# Recognition of a DUF961 domain by a helical minibinder

The target is a DUF961 domain-containing protein from an unclassified Blautia: MKASMITSRRYPLEDFFSESVFVLTDITARRHFENGTATDQIDGYTYLATNAGNYRTVQIFVPDQLPVIEPKQLAELQENGENIFVEFISATVGAYYNRRSGLIEDSIRAESVKIVNEK

The starting binder has 89 residues: NEEEEEEVNGMLLSDAIFIVQMARQIPEYAGKGKPKTYTAEQVLAMSKDEIIRIARFVKRFAKRRAKREGSVRLKLRYFLARDYLESLQ

Co-folded model of the target and the binder:
């Protein structure tokens, strides 16, 4: 079977951003779905993150890992006006067709995420 | 249960639909008249030359707009159209 030339392609995140550091703004669990119904299994976490260089905000999914920081701790830091800086490891960008919207949407996925020091 | 992907003139139907849908999201394409929702049947009726022409449109205008706007979405469409066209040579 011939693989799709479009949906199988993914591009390194650095082709889209020259700055690798992001400010973390939110973390949301992605629940595993079976037959259209969410289960108790967690597939990973989606990070809402703003690029430190161009200030564009993206969502990046990191599978199979616990969150890089507990959501409660993130909320506490945000209450204090403090930023969490992160880098995403082996992040790539691809496209998929969203049947609900009828639009082609981008998907950003990384193997892992780490907190980096602001300096 | 994955169905086998239909090929049309050496092109996967899903790829052709994808390229047409990407073009609809570029204002220069849609703004030439009322955009139409393309069905799989309508895309199947398109010639290979028409699909290639649409892909070239996506490549050109997504690149142009991405340079102005810095958008991940537009840059991705440029990369996909560029590489899709290369794969058809």
């Amino acid at each position: 079977m011939k693989a799709s030339m479009i949906t199988s392609r993914r591009y390194p995140l650095e082709d889209f951003f020259s700055e690798s550091v992001f400010v973390l703004t939110d973390i949301t669990a992605r629940r595993h779905f079976e037959n259209g119904t969410a289960t108790d299994q967690i597939d990973g976490y989606t990070y809402l993150a703003t690029n430190a260089g161009n200030y564009r905000t993206v969502q990046i999914f990191v599978p199979d890992q616990l969150p890089v920081i507990e959501p409660k701790q993130l909320a506490e830091l945000q209450e204090n006006g403090e930023n969490i800086f992160v880098e995403f490891i082996s992040a790539t960008v691809g496209a998929y067709y969203n049947r609900r919207s009828g639009l082609i949407e981008d998907s950003i996925r990384a193997e892992s995420v780490k907190i980096v020091n602001e300096k | 249960n994955e169905e086998e992907e239909e090929e049309v003139n050496g092109m996967l139907l899903s790829d052709a639909i994808f390229i047409v849908q990407m073009a609809r999201q570029i204002p220069e394409y849609a703004g030439k008249g009322k955009p139409k929702t393309y069905t799989a049947e309508q895309v199947l009726a398109m010639s290979k030359d028409e699909i290639i022409r649409i892909a070239r449109f996506v490549k050109r205008f997504a690149k142009r707009r991405a340079k102005r706007e810095g958008s991940v979405r537009l840059k991705l469409r440029y990369f996909l159209a560029r590489d899709y066209l290369e794969s058809l040579q």

The binder's first and fourth helices lie against a site formed by the target's N-terminal stretch (Ser4 to Phe17) and strand residues including Val93 to Tyr97 and Leu103 to Asp106. All structures and outcomes here are a model's predictions, plausible but unmeasured.

Each round applies several swaps to the incumbent, the best design so far. Swapped residues are always the binder's, and the residues they touch are the target's.

## The two contact helices

Round 1 makes K75E, L80E and D83E. Lys75 rests on Phe16, Leu80 on Ile6, Arg9 and Tyr11, and Asp83 lies against Arg9 and hydrogen-bonds to Tyr11. Given these swaps, the model would expect greatly diminished binding. No reliable pose emerges; a charge beside the target's nonpolar Ile6 is one plausible cause.

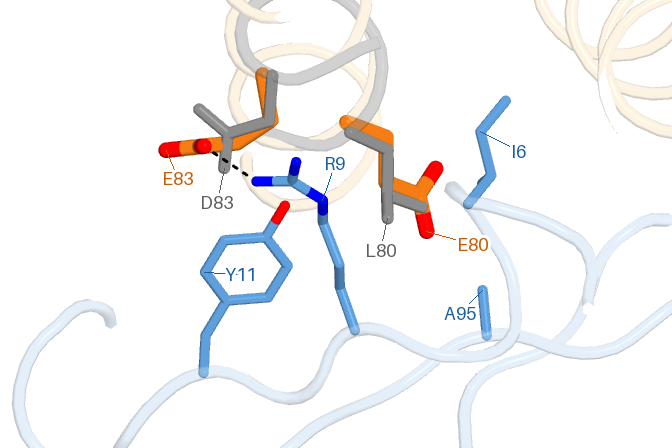
L80E and D83E near the target's Ile6, Arg9 and Tyr11, with old side chains gray, new ones orange and target residues blue. In every panel, a dashed line is a polar contact in that particular model; some don't hold up in repeat predictions, and the text doesn't count them.

Round 2 makes F18A, S71E and Y84R. Phe18 sits among Ile6, Thr7, Ala95, Tyr96, Tyr97 and Ile104, while Ser71 grazes Arg56 and Tyr84 meets Ile6. The variant is dropped, with far weaker predicted binding. The model cannot place it confidently, perhaps because alanine leaves the ring's pocket empty.

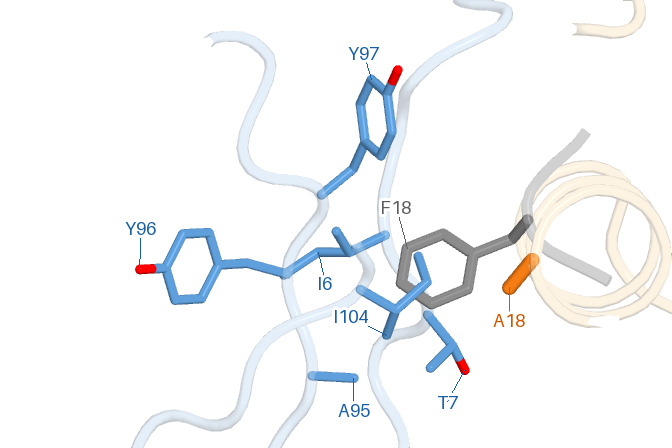
F18A among the target's Ile6, Ala95, Tyr97 and Ile104.

Round 3 makes E7A, L80M and D83Y. Glu7 brushes Lys2, and Leu80 and Asp83 share Arg9 and Tyr11. In this model, the swaps appear to leave the binder worse at binding. Met80 turns to Ile6 and Ala95, and Tyr83 to Ile6 and Arg9. Both let go of the target's Tyr11, a likely cost.

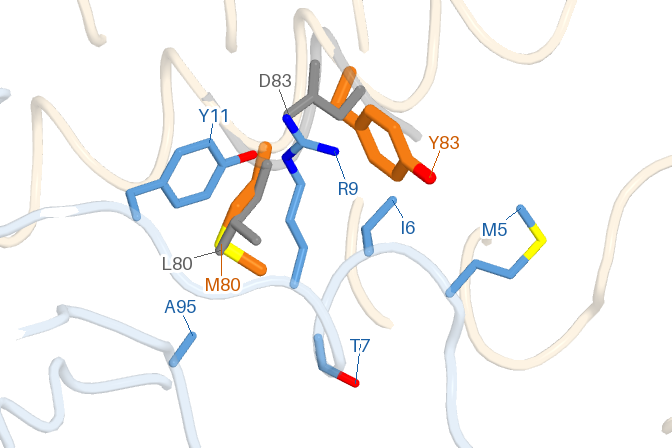
L80M and D83Y beside the target's Ile6, Arg9, Tyr11 and Ala95.

Round 4 makes V72D, K75Y and D83E. Val72 covers Phe16 and Phe17, Lys75 adjoins Phe16, and Asp83 bonds to Tyr11. Following these swaps, predicted binding is sharply reduced. The pose becomes uncertain, and aspartate probably suits the two aromatic rings poorly, since burying it costs its hydration.

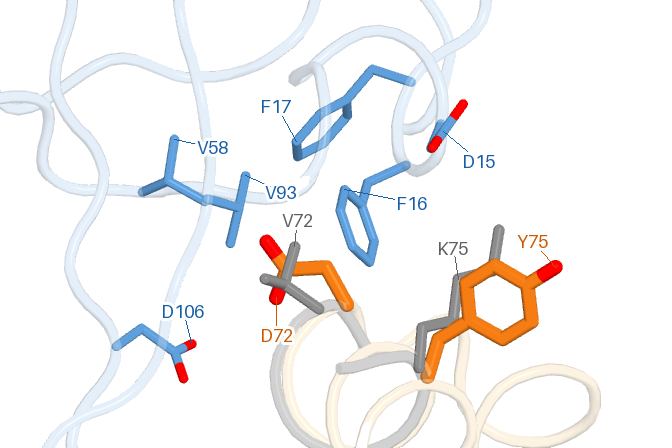
V72D and K75Y near the target's Phe16 and Phe17.

Round 5 makes Q25F, V72F and L76V. Gln25 lies on Leu103 and Ile104, bonding to the latter's backbone; Val72 covers Phe16 and Phe17; Leu76 nests among Tyr11, Phe16, Val93, Gly94, Ala95 and Asp106. The model expects diminished binding. Phe72 reaches further, to Val93, Asp106 and Ile108, but Val76 retains only Phe16 and Phe25 cannot make the hydrogen bond. The losses apparently outweigh the added reach.

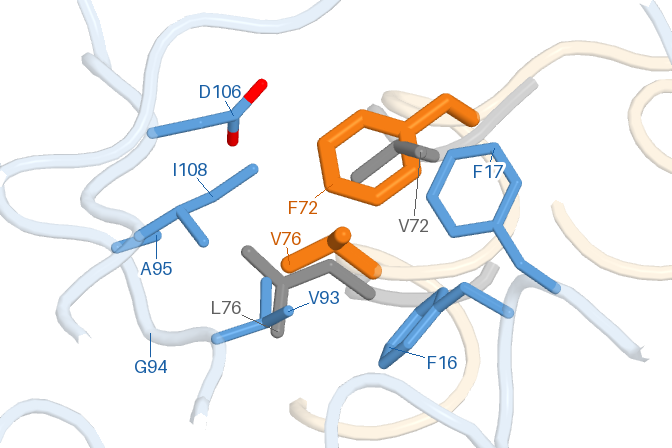
V72F and L76V with the target's Phe16, Phe17, Val93 and Asp106.

Round 6 makes F79Y, L80I and Y84E. Phe79 lies on Tyr11, Asp15 and Phe16, its backbone bonded to Tyr11; Leu80 spans Ile6, Arg9 and Tyr11; Tyr84 meets Ile6. The variant brings no clear predicted gain or loss, so the incumbent stays. Tyr79 adds a hydrogen bond to the target's Asp15 backbone, and Glu84 forms a salt bridge with Arg9, which Ile80 releases. These changes may offset one another.

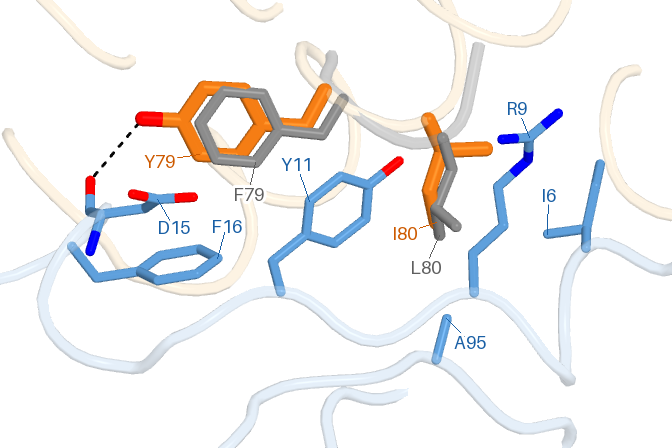
F79Y and L80I beside the target's Ile6, Arg9, Tyr11 and Asp15.

## The target's N-terminal stretch and central pocket

Round 7 makes E3H, D15Y and V72A. Glu3 grazes Met1, and Val72 covers Phe16 and Phe17. The binder's Asp15 hydrogen-bonds to Ser4 and the backbone of Met5 and Ile6. The swaps appear to leave the modelled binder much worse at binding, with no dependable pose. A carboxylate can cap exposed backbone amides at the start of a helix, a role tyrosine is unlikely to fill.

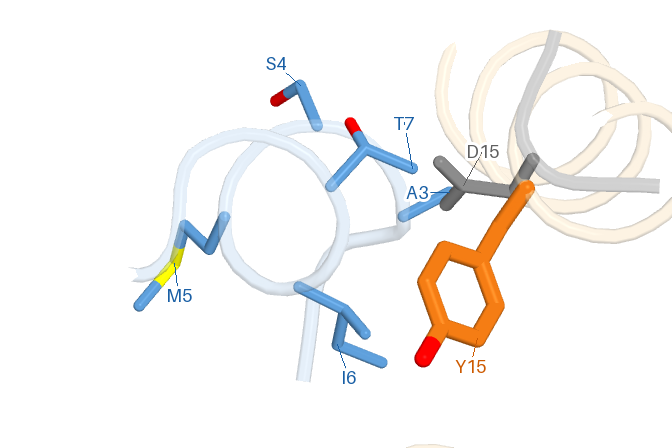
D15Y at the target's Ser4, Met5 and Ile6.

Round 8 makes L12R, L76M and F79H. Leu12 touches Lys2, Leu76 fills the pocket between Tyr11 and Val93, and Phe79 lies on Tyr11, Asp15 and Phe16. Predicted binding is reduced. Met76 keeps leucine's partners, but Arg12 leaves Lys2 and His79 leaves the target's Asp15. The binder's Asp15 and Gly70 also lose bonds to Ser4 and Arg56, suggesting a general loosening.

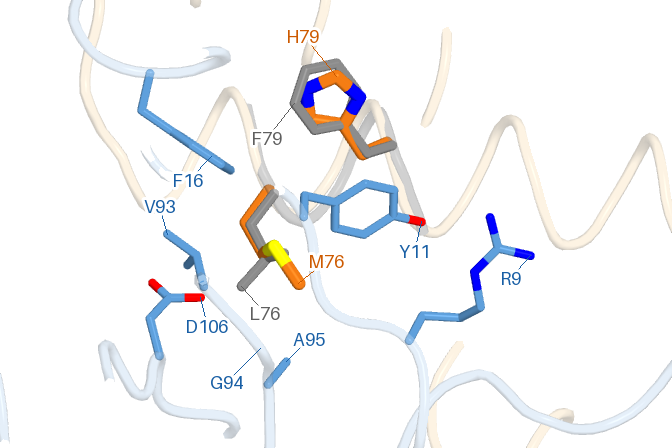
L76M and F79H among the target's Tyr11, Phe16 and Val93.

Round 9 makes L12S, D15M and G70D. Leu12 touches Lys2, the binder's Asp15 holds Ser4 through Ile6, and Gly70 bonds through its backbone to Arg56. Given these swaps, the model would expect weaker binding. Ser12 has no steady partner, and Met15 merely rests on Ile6. Asp70 gains a bond to Asn54, probably too little to replace the aspartate's network.

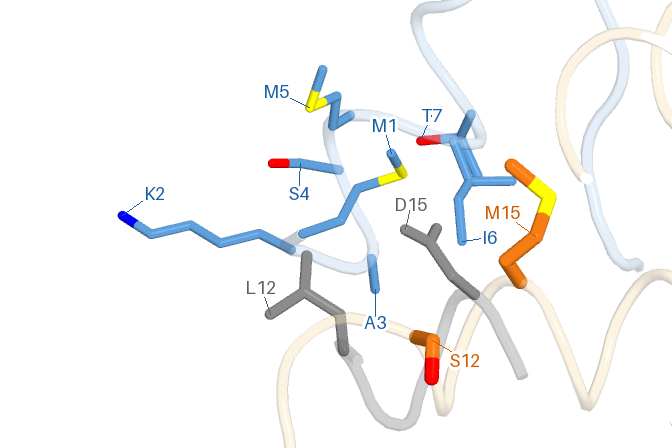
D15M and L12S along the target's Lys2 to Ile6.

Round 10 makes E5D, D15I and L80G. Glu5 brushes Met1, while the binder's Asp15 and Leu80 both contact Ile6. This variant is discarded, its predicted binding far weaker and its placement uncertain. Isoleucine offers no hydrogen-bonding side chain, and glycine likely both removes packing and destabilizes the helix.

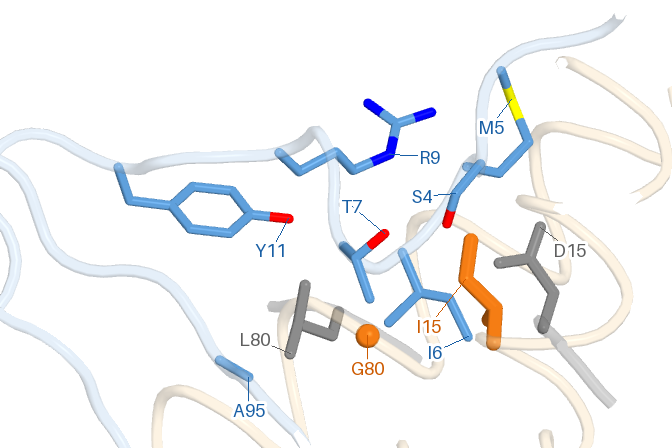
D15I and L80G near the target's Ser4, Ile6 and Tyr11, with the variant laid onto the earlier design's pose.

Round 11 makes E3D, E69D and L76H. Glu3 grazes Met1, Glu69 bonds through its backbone to Arg56, and Leu76 occupies the central pocket. In this model, the binder appears no better or worse at binding. Asp69 preserves the backbone bond. His76 keeps the packing and hydrogen-bonds to Asp106, which may pay for burying a polar ring.

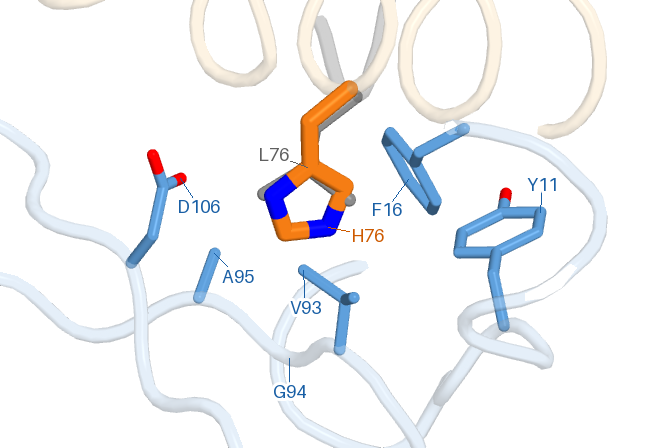
L76H among the target's Tyr11, Phe16, Val93 and Asp106.

Round 12 makes E5V, L12F and L76I. Glu5 and Leu12 lie near Met1 and Lys2 respectively, and Leu76 is in its pocket. Predicted binding is essentially unaltered. Phe12 settles on Ser4 and Met5, and Ile76 keeps every partner except Asp106, so an isomer of leucine seems an adequate fit.

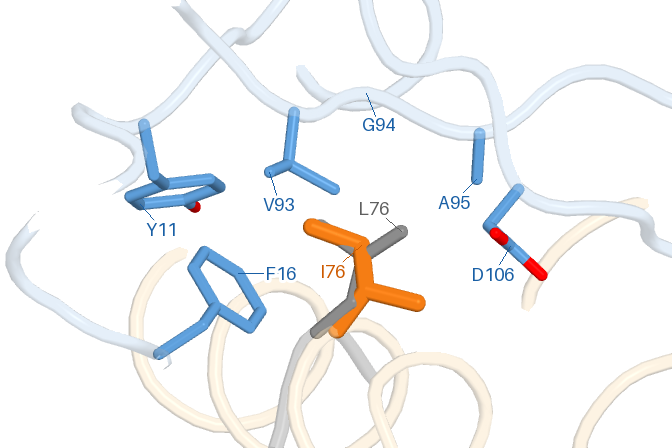
L76I among the target's Tyr11, Phe16, Val93 and Ala95.

Round 13 makes E69Y, F79I and L80I. Glu69 bonds to Arg56, Phe79 lies on Tyr11, Asp15 and Phe16, and Leu80 spans Ile6, Arg9 and Tyr11. The model would expect diminished binding. Tyr69 keeps its bond, but Ile79 loses the backbone bond to Tyr11 and Ile80 holds only Ile6. Since round 6 tolerated L80I, losing the ring at 79 is the likelier cause.

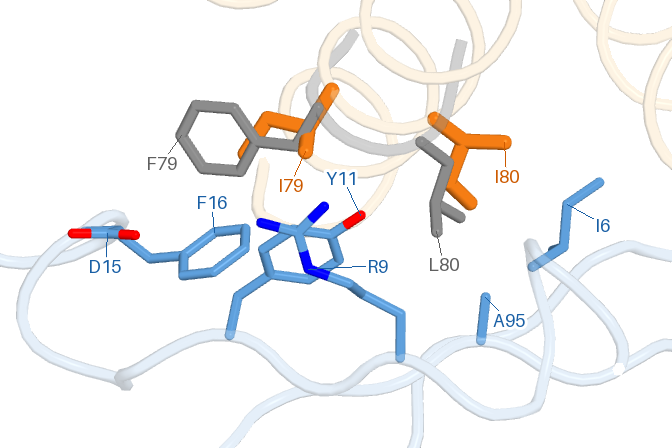
F79I and L80I beside the target's Ile6, Tyr11 and Phe16.

## The rim and its neighbours

Round 14 makes E4I, L12S and T37E. Glu4 grazes Met1, Leu12 touches Lys2, and Thr37 has no steady partner. The variant is a keeper, predicted to bind better, and becomes the incumbent. Ser12 only brushes Ser4, Ile4 and Glu37 make no lasting contact, and the binder's Tyr84 now reaches Met5. These contacts do little to explain the gain.

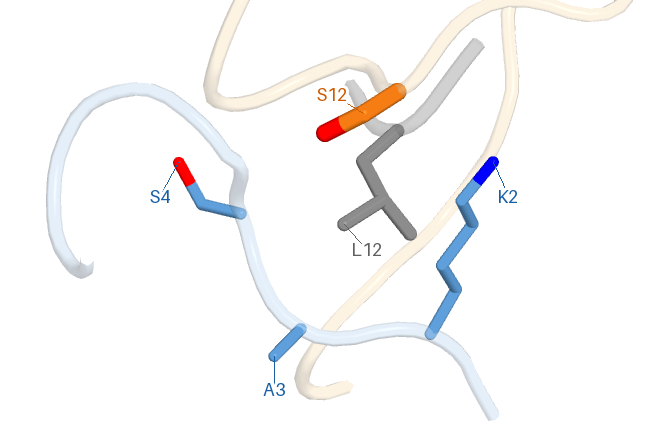
L12S near the target's Lys2, Ala3 and Ser4.

Round 15 makes E5D, Q25E and R77M. In the new incumbent, Glu5 brushes Lys2 and Ser4, Gln25 rests on Leu103 and Ile104 without a hydrogen bond, and Arg77 grazes Ile104. The swaps appear to leave the modelled binder better at binding, and all three are carried forward. Asp5 stays peripheral and Met77 has no steady partner. Glu25 bonds to the Ile104 backbone, a possible contributor, though no variant isolates it.

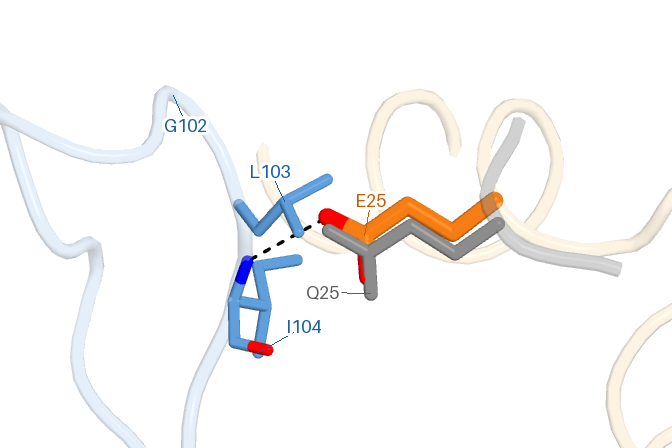
Q25E beside the target's Gly102, Leu103 and Ile104.

Round 16 makes E37V, V72A and L76V. Glu37 now hydrogen-bonds to Tyr97, Val72 touches Phe16, Phe17 and Asp106, and Leu76 fills the pocket. Following these swaps, predicted binding falls steeply. Val37 loses the bond, Ala72 only skims Phe16, and Val76 releases Ala95 and Asp106. The smaller side chains probably leave the interface underfilled.

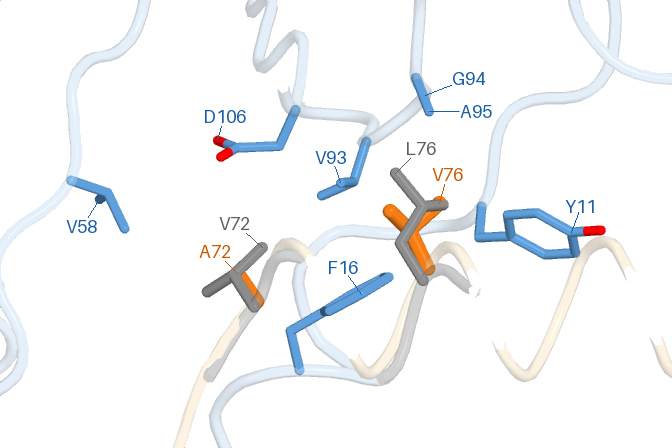
L76V and V72A with the target's Phe16, Val93, Ala95 and Asp106.

Round 17 makes S71P, L76Y and F79Y. Ser71 grazes Arg56, while Leu76 and Phe79 share Tyr11 and Phe16. The model expects greatly diminished binding. Pro71 meets Arg56, and Tyr76 bonds to Thr7 and the Arg9 backbone, but the pose shifts and the binder's Asp15 loses its bonds to Ser4 and Met5. Round 6 tolerated F79Y, so an oversized residue at 76, or the proline, is more suspect.

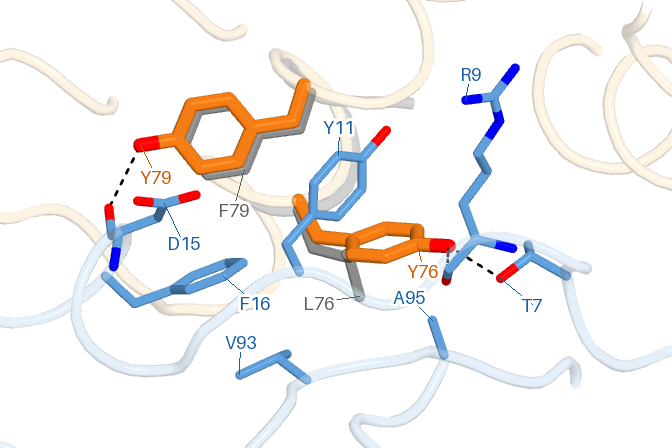
L76Y and F79Y among the target's Thr7, Arg9, Tyr11 and Phe16.

Round 18 makes E25D, R82V and D83Q. Glu25 bonds to the Ile104 backbone, Arg82 brushes Tyr11, and Asp83 now pairs a salt bridge to Arg9 with its bond to Tyr11. The variant is dropped, with much weaker predicted binding. Asp25 keeps its contacts and Val82 has no steady ones. Neutral Gln83 forfeits both polar links, the likeliest cause.

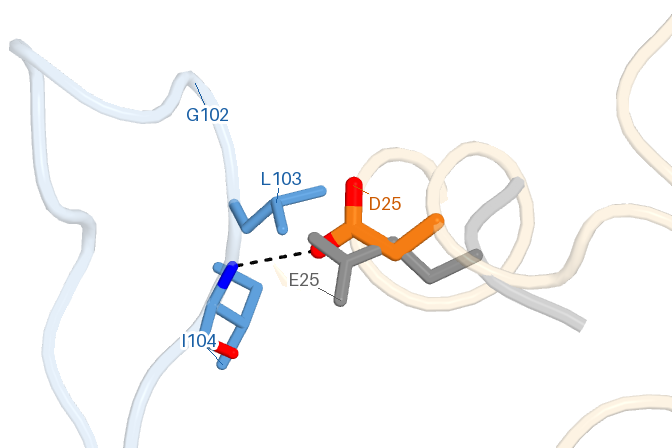
E25D beside the target's Gly102, Leu103 and Ile104.

Round 19 makes S14A, E69P and S71R. Ser14 grazes Ser4, Glu69 bonds through its backbone to Arg56, and Ser71 lies near that same arginine. In this model, the binder appears worse at binding. Ala14 changes little, but Pro69 loses the bond and Arg71 brings a positive charge close to Arg56, probably causing repulsion.

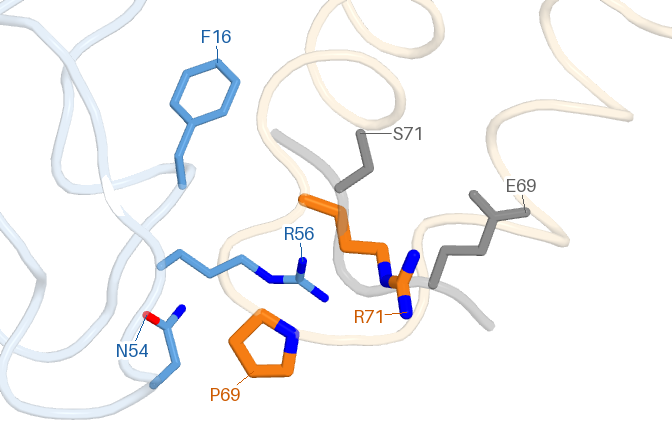
E69P and S71R near the target's Phe16, Asn54 and Arg56, with the old binder laid onto the new pose.

## The complete interface

The best design comes from round 15 and carries E4I, E5D, L12S, Q25E, T37E and R77M. It has a confidently modelled interface and is predicted to bind better than the start: NEEIDEEVNGMSLSDAIFIVQMAREIPEYAGKGKPKEYTAEQVLAMSKDEIIRIARFVKRFAKRRAKREGSVRLKLMYFLARDYLESLQ

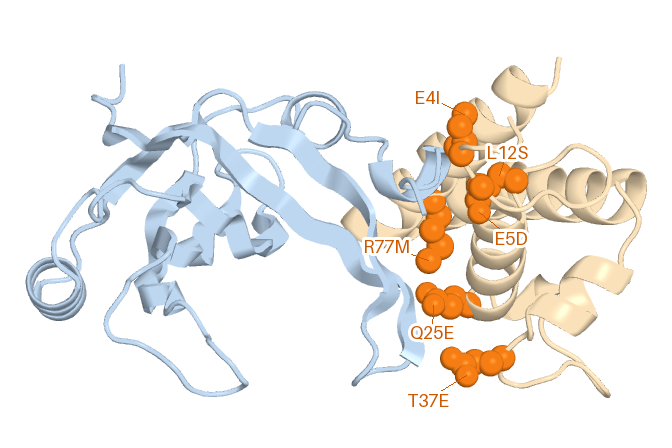
The final complex, with the target pale blue, the binder pale orange and side chains that differ from the start as orange spheres.

Because swaps came in groups, preferences at single positions are inferences. The predictions favor a well-filled nonpolar core in the binder: Phe18 between the target's Ile6 and Ile104, Val72 on Phe16 and Phe17, phenylalanine or tyrosine at 79, and Leu80 against Ile6 and Tyr11. Position 76 suits a medium side chain, with leucine, isoleucine and histidine all accommodated.

Around that core, the model favors carboxylates on the binder: Asp15 for the target's Ser4 to Ile6, Asp83 for Arg9 and Tyr11, Glu25 for the Ile104 backbone and, more tentatively, Glu37 for Tyr97. The predictions argue against shrinking or charging the core residues, putting tyrosine at 76, replacing the aspartates at 15 and 83, or bringing a positive charge up to the target's Arg56.